The target is a four-helix bundle protein from Chloroflexota, possibly one domain of a longer chain. Its site is a helical surface where a small hydrophobic patch lies among charged and polar side chains. The binder was an 87-residue minibinder.

Target sequence: MDEQTFKARTRKLAVAIVKQMDKLPNSRAADVIARQVIRSGTSIGANYRAACRAKSTPDMINKMKIVEEESDETAYWLEILVEADIVPQEQVKVIYKETNEILAMTVASIKTLRNRKS

Starting binder sequence: SLASEIRVMLRTLKMAVEALKKKDKEKFKMNVSWMKKIGQDDEEVKKAMKEFIKDVKEIGTDDVEGIKKARKKLRKKLLKILKRLQQ

A model of the two together, with the target as the first chain:
């Protein structure tokens, strides 16, 4: 996947996460989890942009590991929202699938970068 | 870690089959290609992945029930490896 496409997908995901979290019910648990997923979900694209500015392959790998961590955390919080019955699965299904695709592509990209560097 | 990579592969496998249920063969192929890259460094995971790809070729992507059976077989192998890593 090219750099421009990944930037666009992560930005779109960030916006979708922000909009979806604003629709959660008013409760202490929903508020706490929404803060977590907004932070981690918007950080995915922010850290990918940092990875694009990497000065070396090892630097890029380190930045991409942060993208992986934020993607995995975002997926985790979305799972908690559903498992805790705060939202139905259908309400977050699209952003959850996109988050997991970004995670898979990120891990695959790190594998590719490591093989080039050997 | 290998454990974390297997967890990502398991989630990716679920997404691949869900895409195929919606007749999105391109998304199925993309997800499978990511799994192949993720699992390429561990020989046992790589072997399980090769078997899955062979099964998919023999079954064909038009046979969703057959692909679901192939998924169950791969999932069992990946979970077995994961359990050994988490003792």
């Amino acid at each position: 996947m090219d750099e421009q496409t990944f930037k666009a997908r992560t930005r779109k995901l960030a916006v979708a996460i922000v909009k979806q979290m604003d629709k959660l019910p008013n409760s202490r648990a929903a508020d706490v989890i929404a803060r977590q997923v907004i932070r981690s979900g918007t950080s995915i694209g922010a850290n990918y942009r940092a990875a694009c500015r990497a000065k070396s392959t090892p630097d890029m790998i380190n930045k991409m590991k942060i993208v992986e961590e934020e993607s995995d955390e975002t997926a985790y919080w979305l799972e908690i929202l559903v498992e805790a019955d705060i939202v139905p699965q259908e309400q977050v299904k699209v952003i959850y699938k996109e988050t997991n695709e970004i995670l898979a592509m990120t891990v695959a990209s790190i594998k590719t970068l490591r093989n080039r560097k050997s | 870690s290998l454990a974390s990579e297997i967890r990502v592969m398991l989630r990716t496998l679920k997404m691949a089959v869900e895409a195929l249920k919606k007749k999105d063969k391109e998304k199925f192929k993309m997800n499978v290609s990511w799994m192949k890259k993720i699992g390429q460094d561990d020989e046992e995971v790589k072997k399980a992945m090769k078997e899955f790809i062979k099964d998919v070729k023999e079954i064909g992507t038009d046979d969703v029930e057959g692909i679901k059976k192939a998924r169950k077989k791969l999932r069992k192998k990946l979970l077995k490896i994961l359990k050994r890593l988490q003792q």

All structures and effects on binding described here were computed, and none has been tested experimentally.

The target's L103, A104, M105, V107 and A108 formed the patch, with D72, N100 and E101 toward one end and K111 toward the other. The binder covered it with V8 and T12 from helix 1 and W34 and I38 from helix 2. Around these, binder R11 paired with target D72, K27 with target E101, and both E5 and D41 with target K111. Each mutant was compared with its parent, the best design up to that point.

With E5I+R11A, the modelled interface deteriorated sharply. In the parent, E5 made a salt bridge to target K111, while R11 made one to target D72 and hydrogen-bonded to target N100. Neither replacement can do this chemistry, and the mutant could not be placed reliably on the target. The two losses could not be weighed separately.

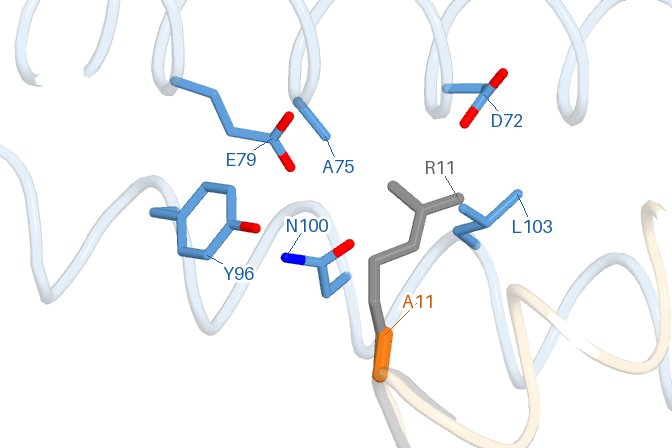
R11A overlaid on the parent's pose near target D72, E79 and N100, with the old side chain gray, the new one orange and target residues blue. The close-ups each come from a single predicted structure, whose polar contacts are dashed; the description keeps to bonds found in a majority of the models.

E5P+Q40R also caused a large deterioration in the model. Proline only grazed target K111, giving up the salt bridge, and may have disturbed helix 1. In the binder's loop, R40 lay against target N115, which glutamine had only brushed, but it also brought positive charge near target K111. Either mutation could have contributed.

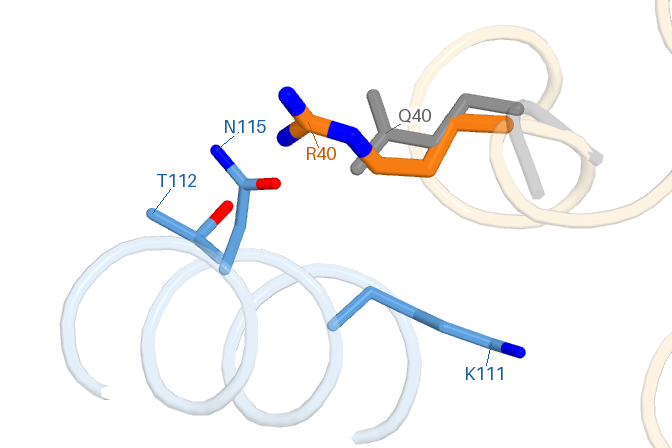
Q40R with target K111, T112 and N115.

M15N improved the modelled interface and became the parent. Methionine had rested against target N100 and E101, whereas asparagine made only light contact with these and target K97. Binder R11 now also lay against target N100. A small polar residue may suit this polar rim better, and later models showed N15 hydrogen-bonding to the backbone of target K97.

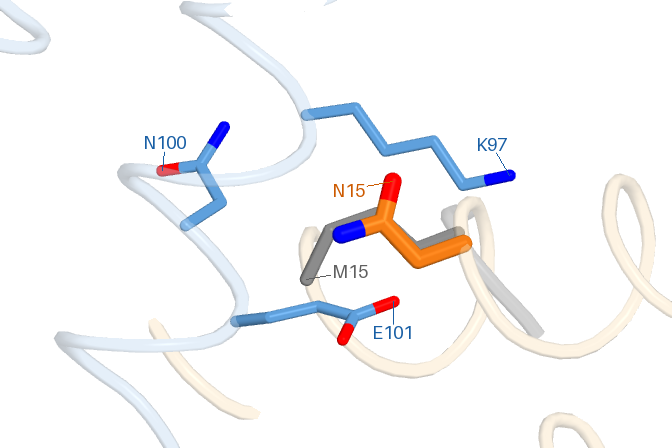
M15N with target K97, N100 and E101.

R71K left the modelled interface essentially unchanged and was not kept. This position in binder helix 4 had no consistent contact with the target as either residue, and the swap preserved its charge.

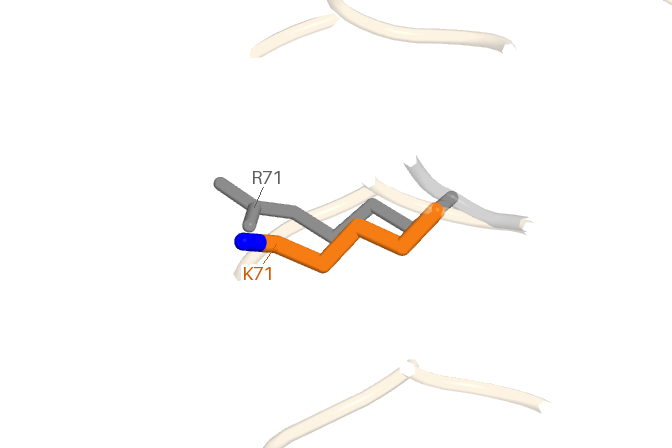
R71K, with no target residue close enough to be drawn.

The modelled interface deteriorated with N31Y. Asparagine in helix 2 had hardly reached target E101, while tyrosine leaned on it and formed a hydrogen bond. However, binder T12 lost contact with target A104, so the ring may have gained its contact on the rim at the expense of the fit over the patch.

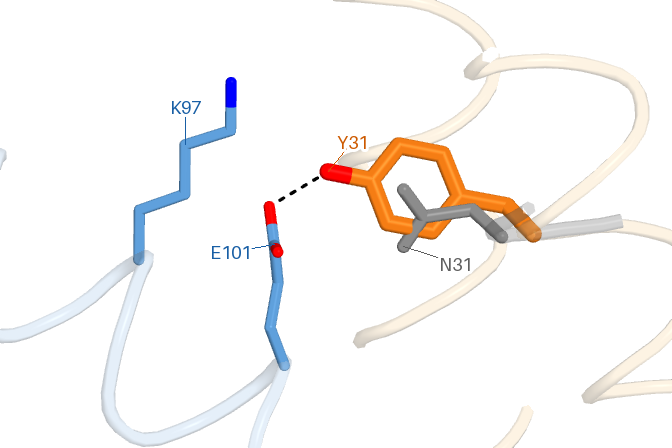
N31Y with target K97 and E101.

E5V on its own produced a severe deterioration in the model. Valine kept only a glancing contact with target K111, and a new salt bridge from binder E18 to target K97 did not compensate. All the mutants lacking E5 had now fared very poorly, which suggested that its charge pairing anchored the start of helix 1.

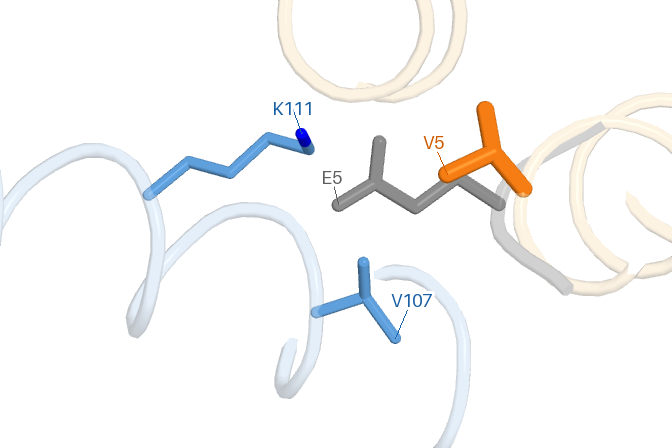
E5V with target V107 and K111.

For K37E, the modelled interface deteriorated. The lysine had stretched along target A108 and K111 and hydrogen-bonded to target T112. Glutamate retained only the A108 contact, although binder Q40 gained a hydrogen bond to target N115. An acid near target K111 might look attractive, but the lysine's reach apparently mattered more.

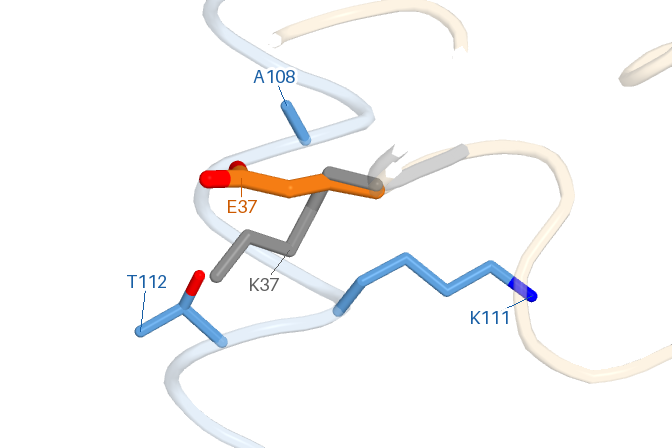
K37E with target A108, K111 and T112.

V8F made the modelled interface deteriorate drastically. Valine had nestled against target L103, A104 and V107, and with phenylalanine no dependable binding pose emerged. The helices probably approached too closely here to accommodate a ring.

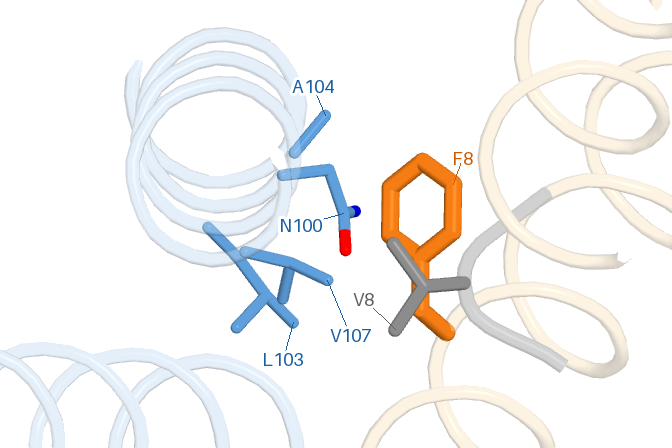
V8F with target N100, L103, A104 and V107.

I38V led to a deterioration of the modelled interface. Isoleucine had spanned target A104, V107 and A108; of these, valine kept only V107, though it made a backbone hydrogen bond to target K111. Binder Q40 came against target K111, while binder W34 lost contact with target A108. Removing a methyl group seemingly left the patch less well covered.

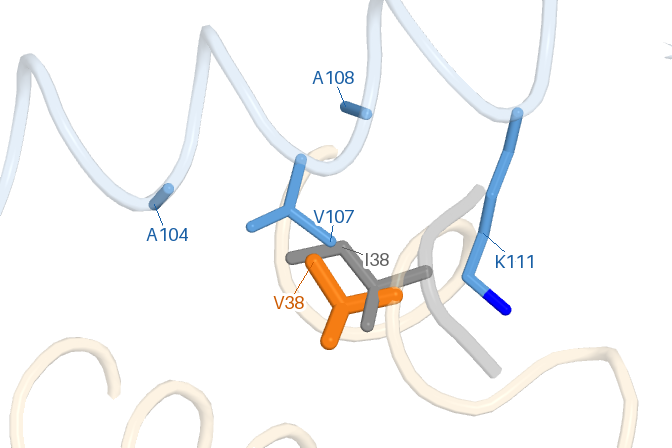
I38V with target A104, V107, A108 and K111.

With R11F+I38M, the deterioration in the model was large. In this parent, R11 reached both D72 and E79 on the target as well as N100, and phenylalanine could supply neither salt bridges nor a side-chain hydrogen bond. Methionine replaced the branched isoleucine over the patch with a longer, more flexible chain. The pose was too uncertain to read contacts from, and neither mutation could be singled out.

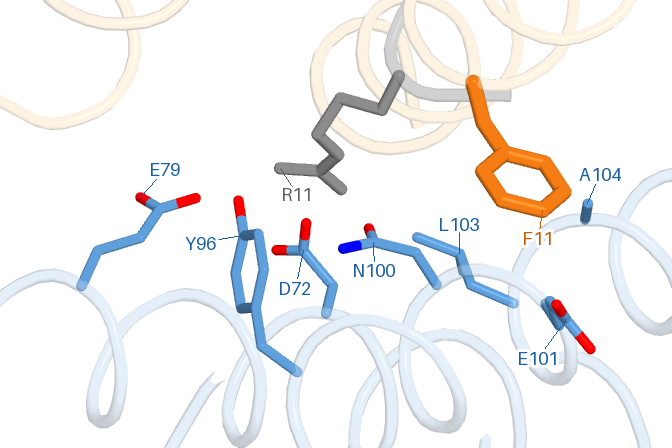
R11F with target D72, E79, Y96 and N100.

K14V+Q40E improved the modelled interface, and both mutations were carried forward. Position 14 had no persistent target contact before or after. E40 hydrogen-bonded to target N115, where glutamine had only skimmed N115 and K111, and its charge may have suited the nearby lysine. This made E40 the more visible explanation, but an indirect contribution from V14 remained possible.

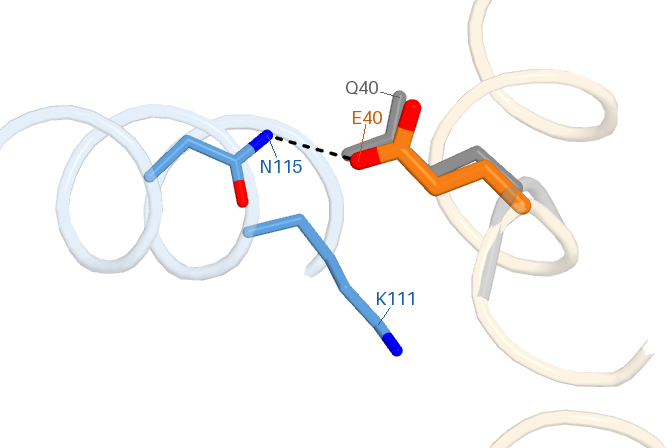
Q40E with target K111 and N115.

When E40A was made in this new parent, the modelled interface deteriorated. Alanine lost the hydrogen bond to target N115 and made no lasting contact of its own, and binder K37 slipped off target K111. This supported a real role for the glutamate, though it did not settle what V14 had added.

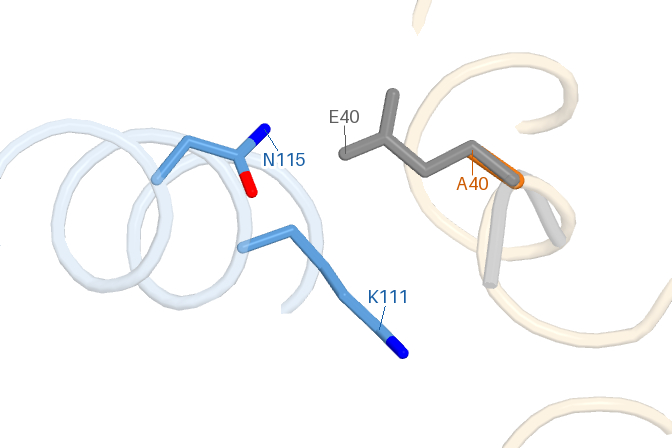
E40A with target K111 and N115.

R11Q likewise brought a deterioration in the model. Glutamine lay against target Y96 and N100 but lost the salt bridge to target D72 and the hydrogen bond to N100. Together with the alanine and phenylalanine mutants, this suggested that the position needed arginine's length and positive charge.

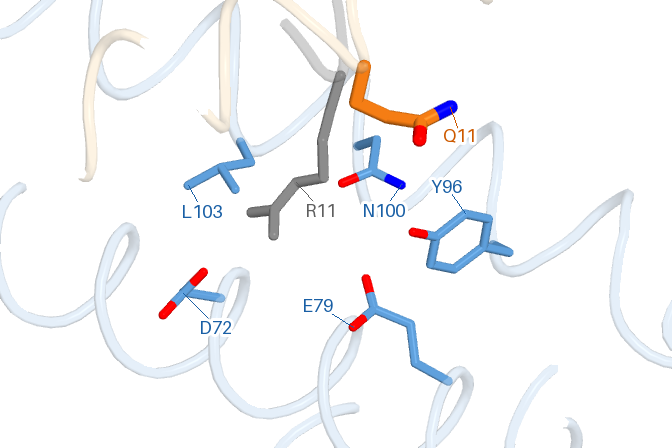
R11Q with target D72, E79, Y96 and N100.

The modelled interface improved with S4F, which became the parent. Serine had not engaged the target, whereas phenylalanine settled against target E68, D72 and V107. The ring probably extended the hydrophobic contact from V107 onto the aliphatic parts of the acidic side chains. Unlike position 8, this position at the edge appeared to have room for it.

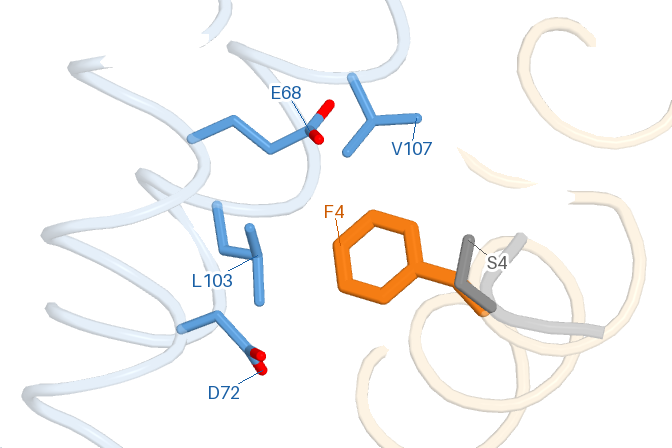
S4F with target E68, D72, L103 and V107.

F4M+N15I caused the modelled interface to deteriorate. Methionine only brushed target E68 and V107, and binder V8 also lost contact with V107. Isoleucine sat against target K97, N100 and E101 but gave up the asparagine's hydrogen bond to the K97 backbone. Both mutations undid features of earlier gains, so the cost could not be assigned to one.

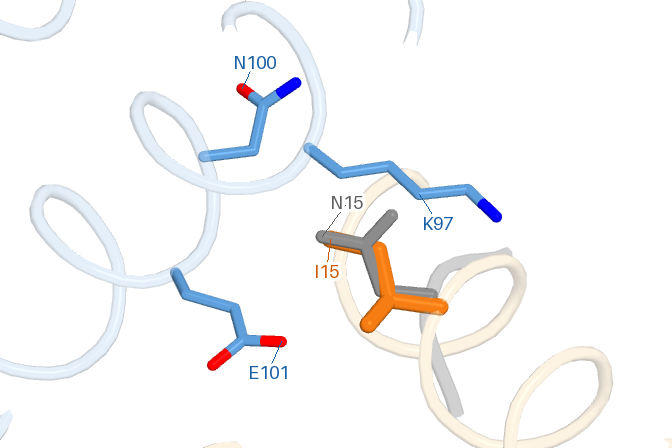
N15I with target K97, N100 and E101.

N31L+W34D made no appreciable difference to the modelled interface, and the parent was retained. Tryptophan had covered target E101, A104 and M105, while aspartate touched only M105. Meanwhile L31 and binder K27 both came to rest against target E101. These contacts may have offset the loss, but they did not fully explain how so large a ring could be spared.

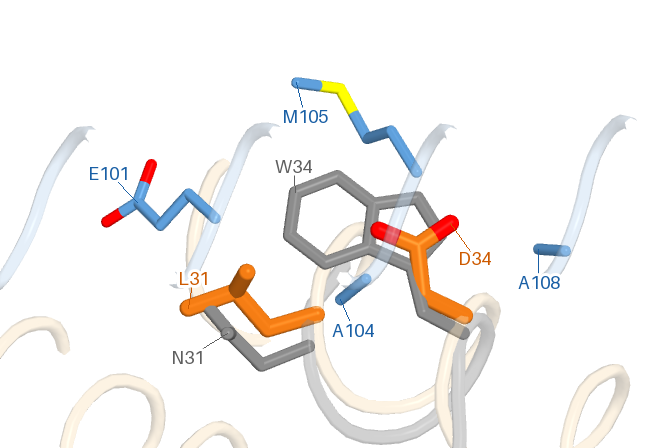
N31L+W34D with target E101, A104, M105 and A108.

With F4H+W34Y, the modelled interface deteriorated. Histidine hydrogen-bonded to target E68 but lost phenylalanine's broad contact, and binder V8 again came away from target V107. Tyrosine kept target A104 and M105 but not E101, which gained a hydrogen bond from binder N31. Since W34 had been replaced without penalty in the preceding mutant, F4H was the likelier cause, although it was not tested alone.

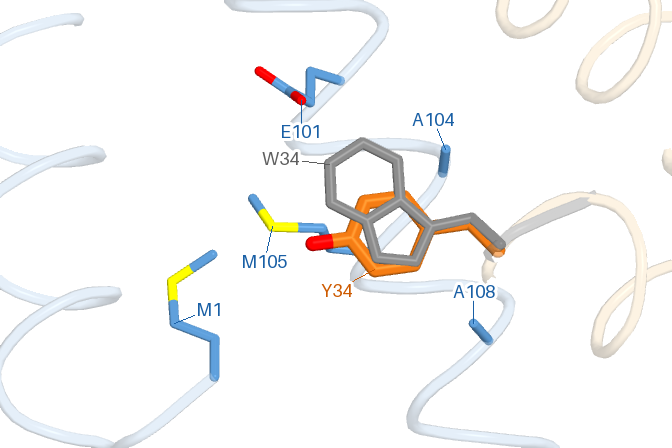
W34Y with target E101, A104, M105 and A108.

The best design overall was the S4F mutant, carrying S4F+K14V+M15N+Q40E relative to the start. Its modelled interface was greatly improved over the starting one and was predicted with confidence.

Final binder sequence: SLAFEIRVMLRTLVNAVEALKKKDKEKFKMNVSWMKKIGEDDEEVKKAMKEFIKDVKEIGTDDVEGIKKARKKLRKKLLKILKRLQQ

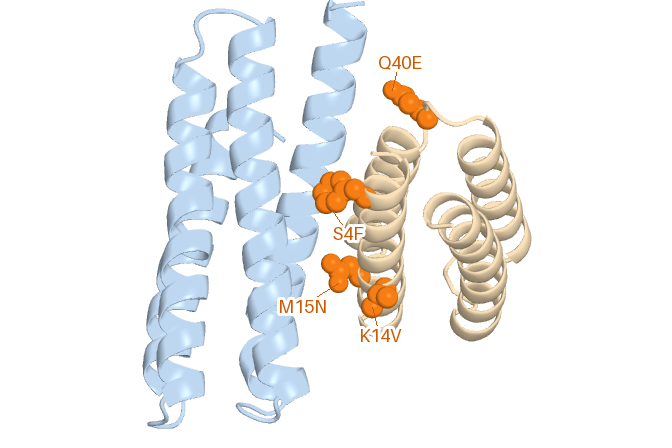
The final complex, with the target pale blue, the binder pale orange and side chains that differ from the start shown as orange spheres.

For this target, the predictions favored closely fitted hydrophobic residues over the patch: a compact valine at binder position 8, isoleucine at 38, and phenylalanine at 4 reaching target V107. Around them, they favored an acid at 5 for target K111 and arginine at 11 for target D72, E79 and N100. The rim was best served by a small polar residue at 15 near the target K97 backbone, a long lysine at 37, and glutamate at 40 for target N115. Binder T12, K27 and D41 also contacted the target but were never varied, and W34 appeared replaceable, at least alongside N31L. The changes to avoid, according to the models, were removing the charge at 5 or 11, putting a ring at 8 or tyrosine at 31, shortening 38 or 40, and reversing the charge at 37.